# Shaping a minibinder for a bacterial VapC toxin

How does a small protein grip a surface where greasy side chains sit among charged ones? It has to cover the nonpolar parts without leaving any charge cut off from both water and a partner. That is the problem posed by this largely helical site on a VapC family toxin, from a bacterial type II toxin-antitoxin system.

Target sequence: MNMRRFPKMHVFDANALIAWLRNEPGADEVRKLLLTSPICMAHAINYCEVFYDMIRVEGEEAAQKAMDDLQEVGVTYRDDMNITLCQTAGHIKAVFKRVSLADCFAMALAKQEGATLVTSDHHEFDPLVDKGICKIQFFR

Starting binder, with 76 residues and three helices: SRIEEFKEIAEQIMERAERDPEFRAIFDKLFDLLLEYLRVRTDRDIDSEEGREFEMDGLLEQIDKVLDILIEKLEQ

Predicted starting complex, target first:
């Protein structure tokens, strides 16, 4: 394994985190990224998505455990809401209507940090891969 | 946590592993243990939290031993 050639910073969208937390297809790849990336982060909005999805599927106790799991593995909680970040997310949303606002914030955070966005959503993100906004890595 | 400690020195570990085959073998063992720990932590087939905690404690004990060996070798 050659960890020196991986991007040093990754931003995870909700689907990436959920894939690990619920052992869905691609979980092995997400676990490798969580260990090999020195800096792992997710926007507060994507954290919220993980939380409510876990509540819906497995209930409050499981959702709280999921938050503990994210903290244990070191996914930094980022609540950046400065006007520049919001305008970046808004610009993405205005141009790429298919991308959810939550994913626009994840992408804006990745752009701000020079990080790679980790996602499974080919439908939303395939059109954005070569637009120079940020690096995108699909875990499945 | 031990995952955070691993990440803090991961670059040093990787540099040494490229030039030291014995070190690389120990690192590969640590990495596999960490992957299994992350799998067990979210394993939905484990029937009880007590059983999960037992498995995680065993993995953490092994992780601690292997990580200590790697840290000692980095100081050499």
């Amino acid at each position: 394994m050659n960890m020196r050639r991986f991007p040093k910073m990754h931003v995870f969208d909700a689907n990436a985190l959920i894939a690990w937390l619920r052992n869905e297809p691609g979980a092995d790849e997400v676990r490798k990224l969580l260990l090999t990336s020195p800096i792992c982060m997710a926007h507060a909005i994507n954290y919220c998505e993980v939380f409510y999805d876990m509540i819906r599927v497995e209930g409050e106790e499981a959702a709280q455990k999921a938050m503990d799991d994210l903290q244990e593995v070191g996914v930094t909680y980022r609540d950046d809401m400065n006007i520049t970040l919001c305008q970046t997310a808004g610009h993405i949303k205005a141009v790429f209507k298919r991308v959810s606002l939550a994913d626009c914030f994840a992408m804006a955070l990745a752009k701000q940090e020079g990080a790679t966005l980790v996602t499974s959503d080919h439908h939303e993100f395939d059109p954005l891969v070569d637009k120079g906004i940020c690096k995108i890595q699909f875990f499945r | 946590s031990r995952i955070e400690e691993f990440k803090e020195i991961a670059e040093q570990i990787m540099e040494r592993a490229e030039r030291d085959p014995e070190f690389r073998a120990i690192f590969d063992k640590l990495f596999d243990l960490l992957l299994e720990y992350l799998r067990v932590r979210t394993d939905r087939d484990i029937d009880s939290e007590e059983g999960r905690e037992f498995e995680m404690d065993g993995l953490l004990e092994q992780i601690d031993k292997v990580l200590d060996i790697l840290i000692e070798k980095l100081e050499q």

All structures and binding outcomes here are computed, not measured. Each mutant is built on the best design so far and compared with it.

## Ser1Asn + Arg39Lys

The binder's Ser1 grazes target Glu72, while Arg39, on helix 2, lies against target Arg31. With both swaps, predicted affinity rises, and the pair is kept. Asn1 hydrogen-bonds to the Glu72 backbone and Lys39 stays against Arg31. The added bond may explain the gain, though the swaps arrive together.

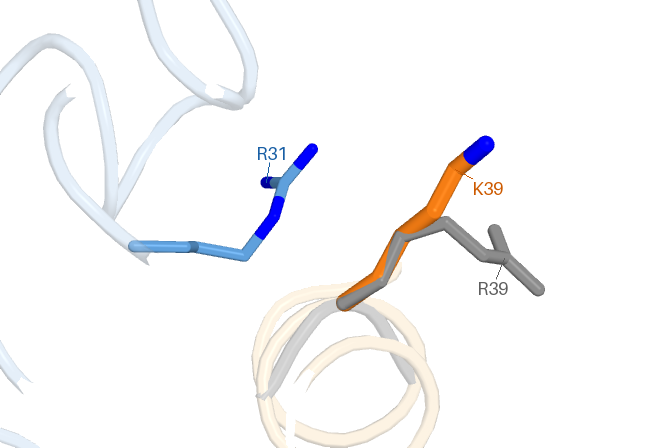
Arg39Lys beside target Arg31, with the old side chain gray, the new one orange and the target's residue blue. Throughout, dashed lines are the polar contacts of just the one model drawn; some don't hold up in repeat predictions, and the text doesn't count them.

## Glu11Tyr + Leu35Ile

Glu11, on binder helix 1, has no steady partner. Binder Leu35, on helix 2, rests on target Arg31, Lys32 and Leu35. Predicted affinity is about the same, so neither swap stays. Isoleucine preserves those contacts and Tyr11 only brushes target Met3 and Arg4, apparently adding little.

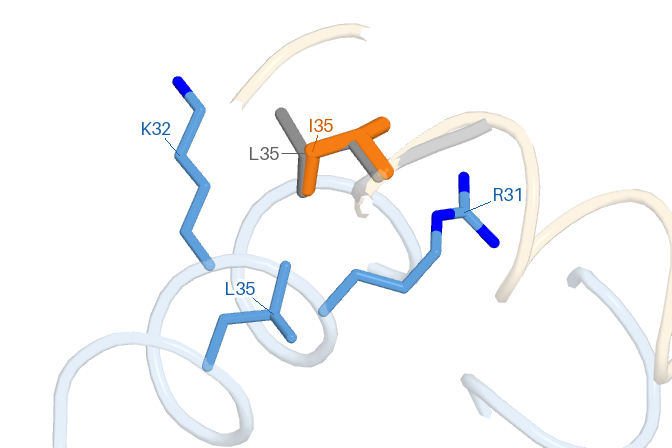
Binder Leu35Ile against target Arg31, Lys32 and Leu35.

## Leu35Ile + Val66Lys

The same leucine swap now comes with a change at binder Val66, a helix 3 residue without lasting target contact. This mutant is a poorer predicted binder. Its contacts are unchanged and do not explain the loss; lysine may suit the binder's own fold less well.

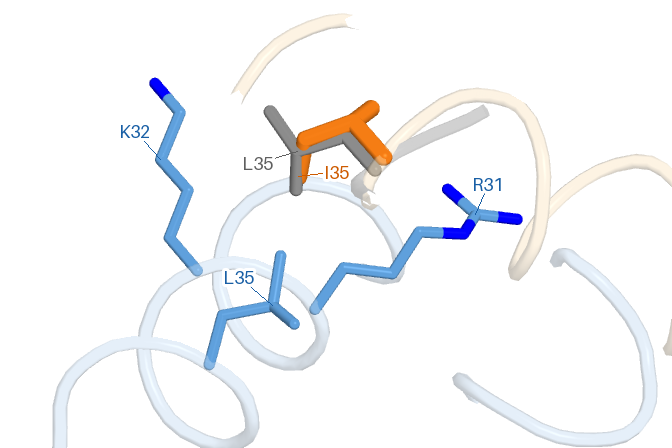
Binder Leu35Ile beside target Arg31, Lys32 and Leu35.

## Glu4Leu + Met14Gln

On binder helix 1, Glu4 has no regular partner and Met14 touches target Met3 and Thr36. The mutant is superior by the score and becomes the best design so far. Leu4 skims target Glu72, Val73 and Gly74, while Gln14 gives up methionine's contacts. Removing a negative charge near Glu72 may help.

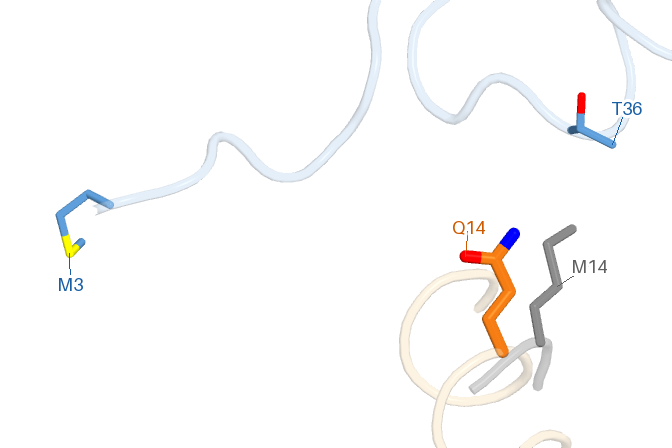
Met14Gln with target Met3 and Thr36.

## Leu4Glu + Lys39Arg

Two binder residues revert: Leu4, lightly touching target Glu72 through Gly74, and Lys39, against target Arg31. Predicted affinity falls. Glu4 loses its contacts and Arg39 still meets Arg31. The result suggests that Leu4, Lys39 or both contribute.

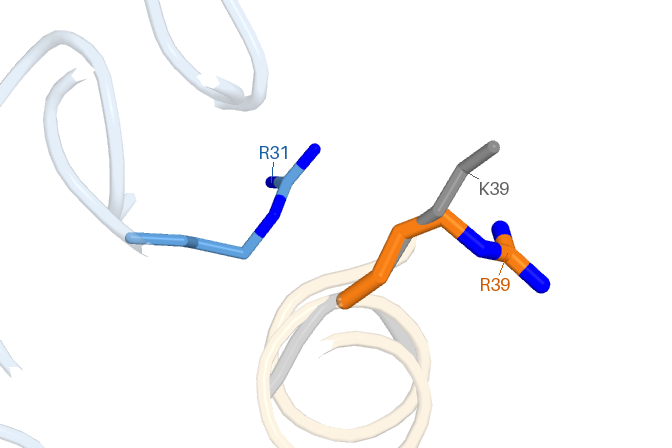
Lys39Arg next to target Arg31.

## Ile3Val + Leu38Asn

Binder Ile3 grazes target Leu35, Glu72 and Val73. Leu38, on helix 2, nestles among target Trp20, Arg31, Leu35 and Val73, its backbone hydrogen-bonded to Trp20. Predicted affinity is far lower, and the binder cannot be placed reliably. Polar asparagine probably suits this greasy patch poorly, although Val3 may share the blame.

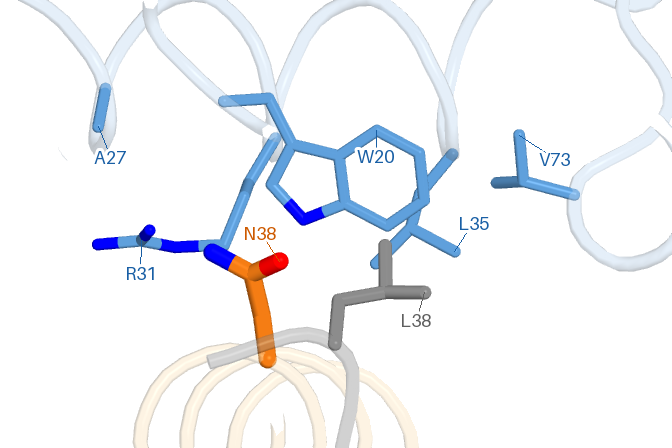
Leu38Asn, laid onto the earlier pose, among target Trp20, Arg31, Leu35 and Val73.

## Leu4Met + Arg41Tyr

Binder Leu4 skirts target Val73, while Arg41, on helix 2, forms salt bridges with target Asp69 and Glu72. The swaps are predicted to weaken binding greatly. No dependable arrangement emerges, plausibly because neutral tyrosine cannot balance the two acids.

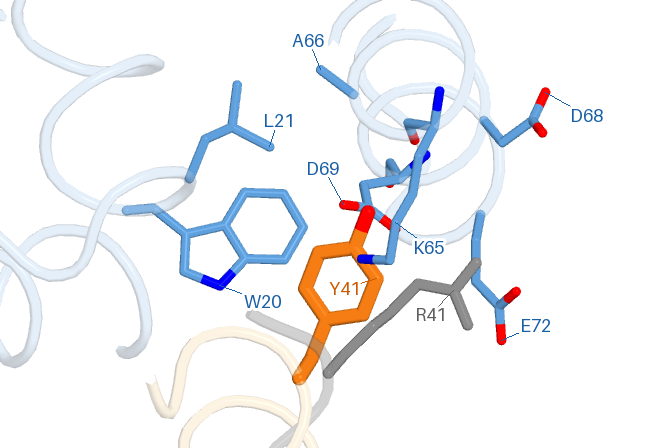
Arg41Tyr, overlaid on the earlier pose, near target Lys65, Asp69 and Glu72.

## Asn1Gln + Phe31Pro

Binder Asn1 bonds to the backbone of target Glu72, and Phe31, on helix 2, covers target Leu35 and Thr36. Predicted affinity falls sharply. Gln1 loses the bond and Pro31 hardly reaches target Leu35. Proline lacks a backbone NH, so it may also distort the helix.

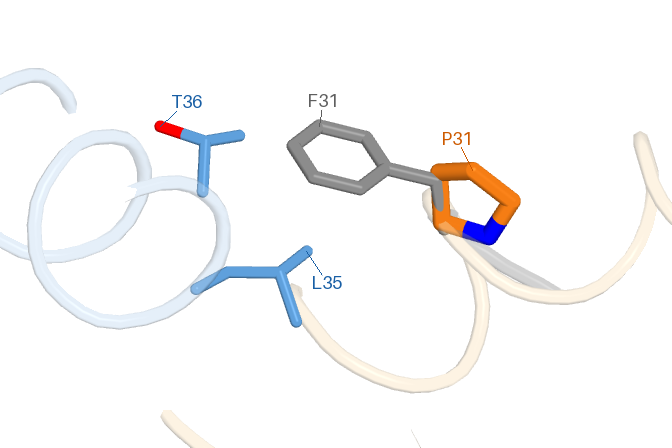
Phe31Pro opposite target Leu35 and Thr36.

## Phe31Tyr + Arg41Lys

Binder Phe31, over target Leu35 and Thr36, gains a hydroxyl, and Arg41, paired with target Asp69 and Glu72, becomes lysine. The mutant is roughly level by the score and is not kept. Tyr31 retains only Thr36, while Lys41 holds both salt bridges and touches target Trp20. Either positive side chain seems workable there.

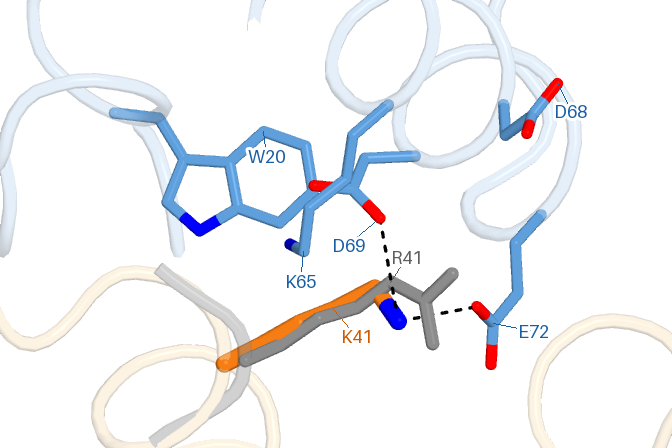
Arg41Lys with target Trp20, Asp69 and Glu72.

## Ala10Val + Arg41Lys

The swap at the salt-bridging Arg41 returns alongside one at binder Ala10, which has no steady contact from helix 1. This is a better predicted binder, and both swaps carry forward. Val10 reaches target Thr36 and Pro38, binder Glu11 now meets Pro38 and bonds to the backbone of target Lys8, and Lys41 keeps the bridges. Since the previous Lys41 mutant gains nothing, the wider helix 1 contact is the likelier cause, though it is not tested alone.

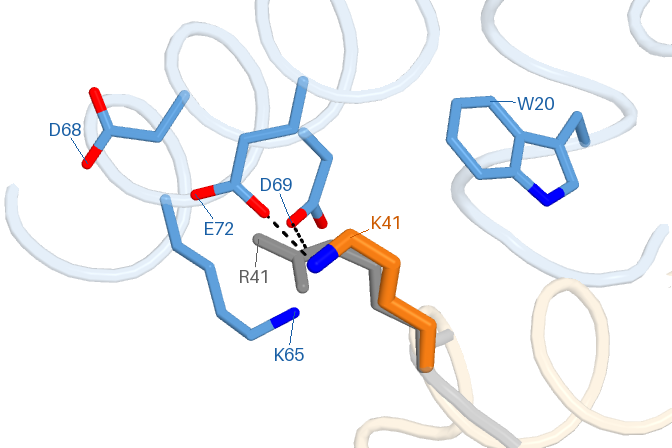
Arg41Lys facing target Lys65, Asp69 and Glu72.

## Asn1Arg + Lys7Phe

Both binder residues hydrogen-bond to the target's backbone: Asn1 at Glu72, and Lys7, from helix 1, at Leu34 and Val73. The mutant is far inferior by the score, and its placement is uncertain. Phenylalanine's ring cannot donate lysine's hydrogen bonds, a likely part of the loss.

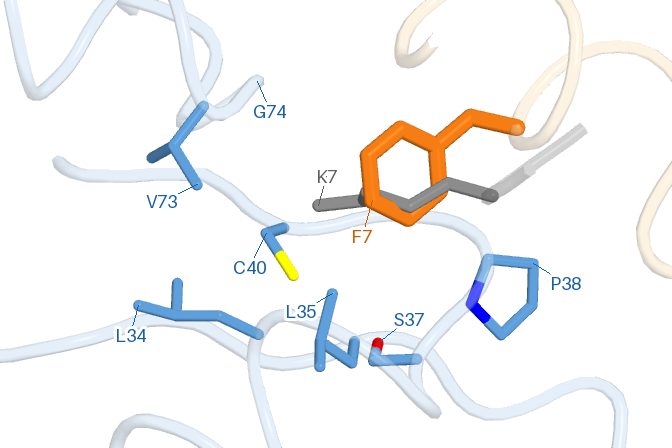
Lys7Phe near target Leu34, Leu35 and Val73.

## Gln14Lys + Phe31Leu

Binder Gln14 just reaches target Thr36, while Phe31 now spans target Lys32, Leu35 and Thr36. Predicted affinity is much lower, with no trustworthy bound geometry. Leucine may not replace the broad aromatic face, or the added charge at position 14 may interfere.

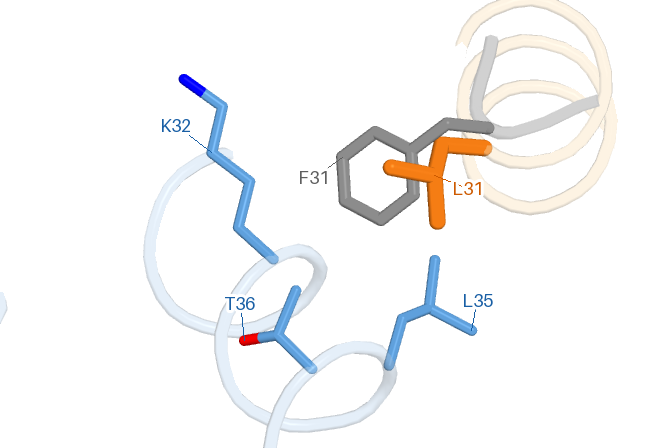
Phe31Leu, set on the earlier pose, beside target Lys32, Leu35 and Thr36.

## Leu38Phe + Arg44Ile

Binder Leu38 sits against target Trp20 and its neighbors, and Arg44, in the loop after helix 2, pairs with target Glu58. These swaps are predicted to weaken binding severely. Phe38 loses both the packing and the backbone bond with Trp20, and Ile44 finds no partner. An ill-fitting ring and a missing salt bridge could each contribute.

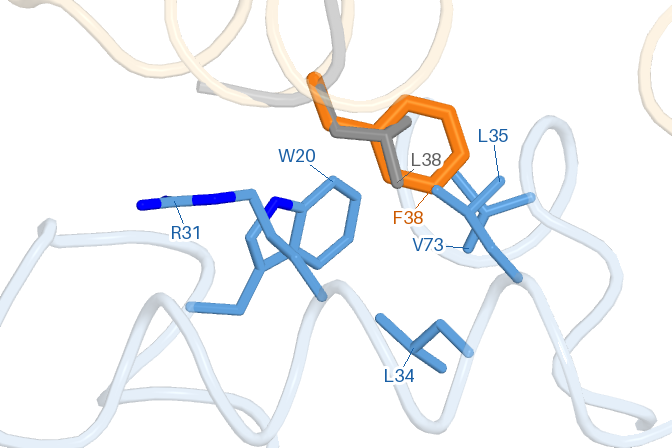
Leu38Phe among target Trp20, Arg31, Leu35 and Val73.

## Leu35Asp + Thr42Trp

Binder Leu35 leans on target Arg31, Lys32 and Leu35. Thr42, late in helix 2, touches target Trp20 and Leu21 and bonds to the Trp20 backbone. Predicted affinity falls steeply. Asp35 forms a salt bridge with Arg31, and Trp42 reaches further, to target Met54, Lys65, Ala66 and Asp69. These gains apparently cannot repay the lost leucine packing and threonine hydrogen bond.

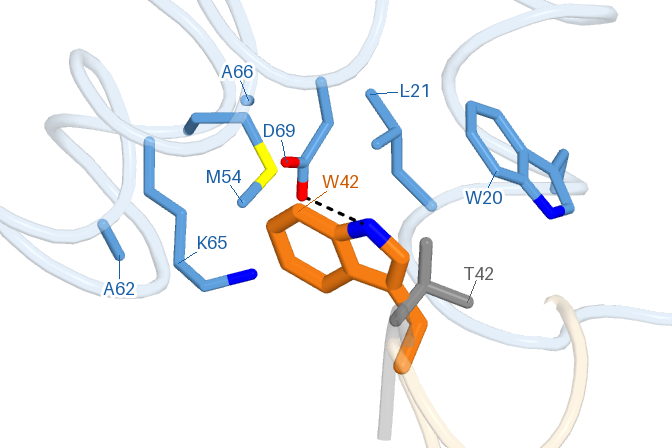
Thr42Trp with target Trp20, Leu21, Met54, Lys65 and Asp69.

## Val10Leu + Leu38Gln

Binder Val10 contacts target Thr36 and Pro38, and Leu38 occupies the patch around target Trp20. The result is a much poorer predicted binder with no settled position. As with asparagine, an amide at position 38 probably mismatches its nonpolar surroundings, though Leu10 may also hurt.

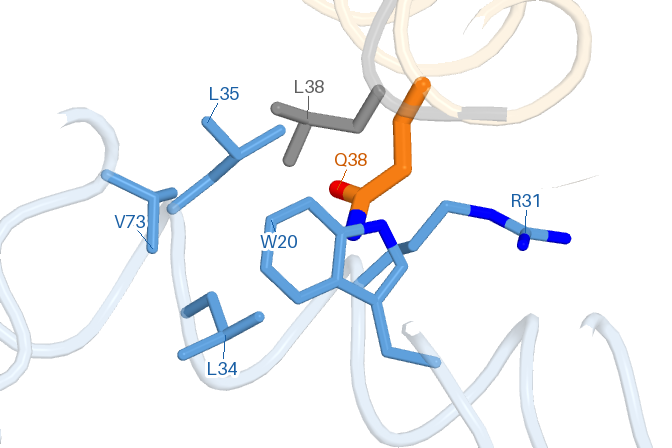
Leu38Gln, superimposed on the earlier pose, near target Trp20, Leu35 and Val73.

## Leu4Arg + Phe6Gln

On binder helix 1, Leu4 brushes target Glu72 through Gly74 and Phe6 presses on target Leu35. Predicted affinity is far lower, and the model finds no reliable placement. Two polar replacements may strip nonpolar cover from the interface or unsettle the binder's fold.

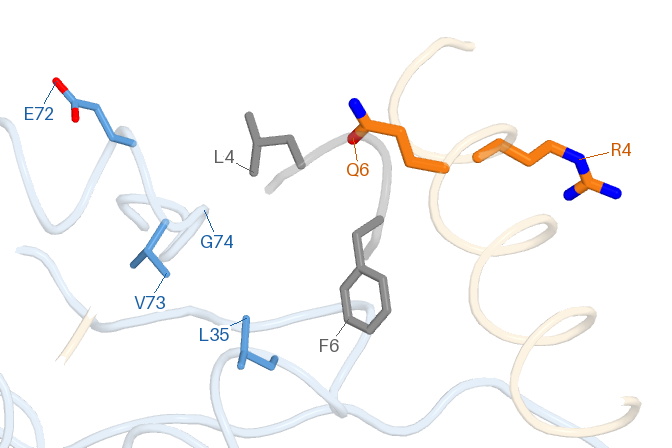
Leu4Arg + Phe6Gln, laid onto the earlier pose, by target Leu35, Glu72, Val73 and Gly74.

## Lys39Tyr + Arg52Glu

Binder Lys39 lies along target Arg31, and Arg52, on helix 3, sits near the like charge of target Lys65. Predicted affinity hardly moves, and the best design so far stands. Tyr39 touches target Asn23 as well as Arg31, while Glu52 forms no lasting contact. Neither positive charge appears essential, unless the effects cancel.

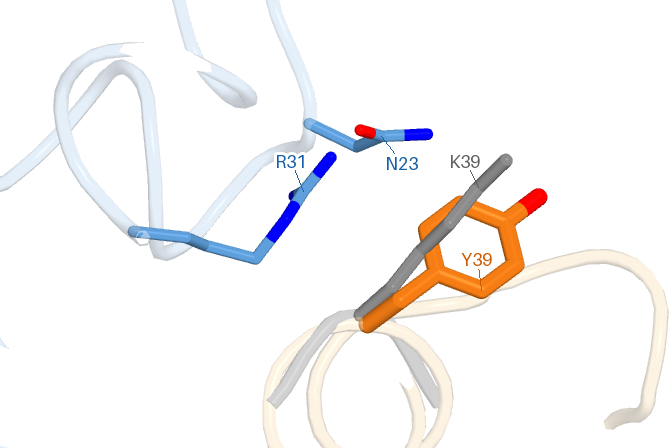
Lys39Tyr beside target Asn23 and Arg31.

## Val10Leu + Glu11Arg

Binder Val10 and Glu11 share target Pro38, with Val10 also on target Thr36 and Glu11 bonded to the backbone of target Lys8. By the score, this mutant is greatly inferior. Leu10 keeps only Thr36 and Arg11 disengages. Losing the hold on this target loop is the likely cost.

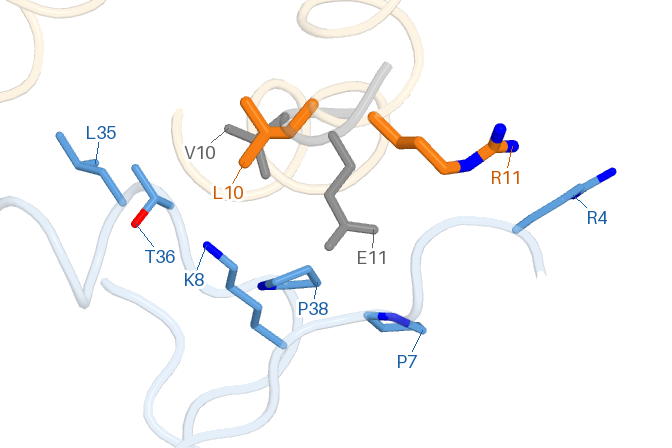
Val10Leu + Glu11Arg near target Lys8, Thr36 and Pro38.

## Lys7Gln + Lys39Arg

Binder Lys7 bonds to the target backbone at Leu34 and Val73, and Lys39 flanks target Arg31. Predicted affinity falls a long way, leaving the bound geometry unresolved. Earlier designs dock with Arg39, so suspicion rests on Gln7, which is shorter than lysine and uncharged.

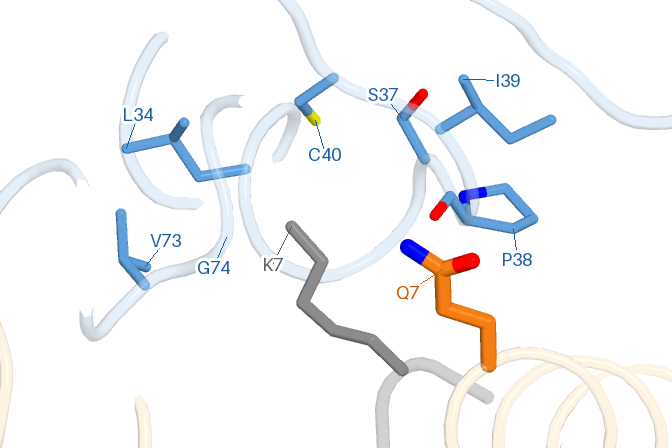
Lys7Gln, overlaid on the earlier pose, near target Leu34, Ser37 and Val73.

## The final design and what the target favors

The best design overall carries Ser1Asn + Glu4Leu + Ala10Val + Met14Gln + Arg39Lys + Arg41Lys. It is a far better predicted binder than the start, with a confidently modelled interface.

Final sequence: NRILEFKEIVEQIQERAERDPEFRAIFDKLFDLLLEYLKVKTDRDIDSEEGREFEMDGLLEQIDKVLDILIEKLEQ

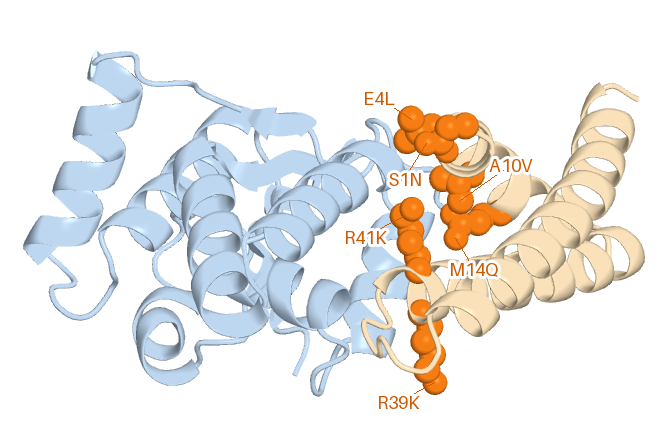
The final complex, with the target pale blue, the binder pale orange and side chains that differ from the start as orange spheres.

Because the swaps come in pairs, lessons about single positions remain inferences. The predictions favor a nonpolar center on binder helix 2: leucine at 38 against target Trp20, leucine or perhaps isoleucine at 35, and an aromatic ring at 31. Small, polar Thr42 adds a hydrogen bond. Beside it, they favor positive side chains at binder positions 41 and 44, facing target Asp69, Glu72 and Glu58.

From the binder's N-terminus and helix 1, the predictions favor Asn1, Lys7 and Glu11 for hydrogen bonds to the target backbone, Leu4 and Phe6 for nonpolar cover, and compact Val10 against target Pro38. Binder positions 39 and 52 look more permissive. The changes to avoid are polar or bulkier residues at 38, proline or leucine at 31, aspartate at 35, tryptophan at 42, leucine at 10, and loss of the positive charge at 7 or 41.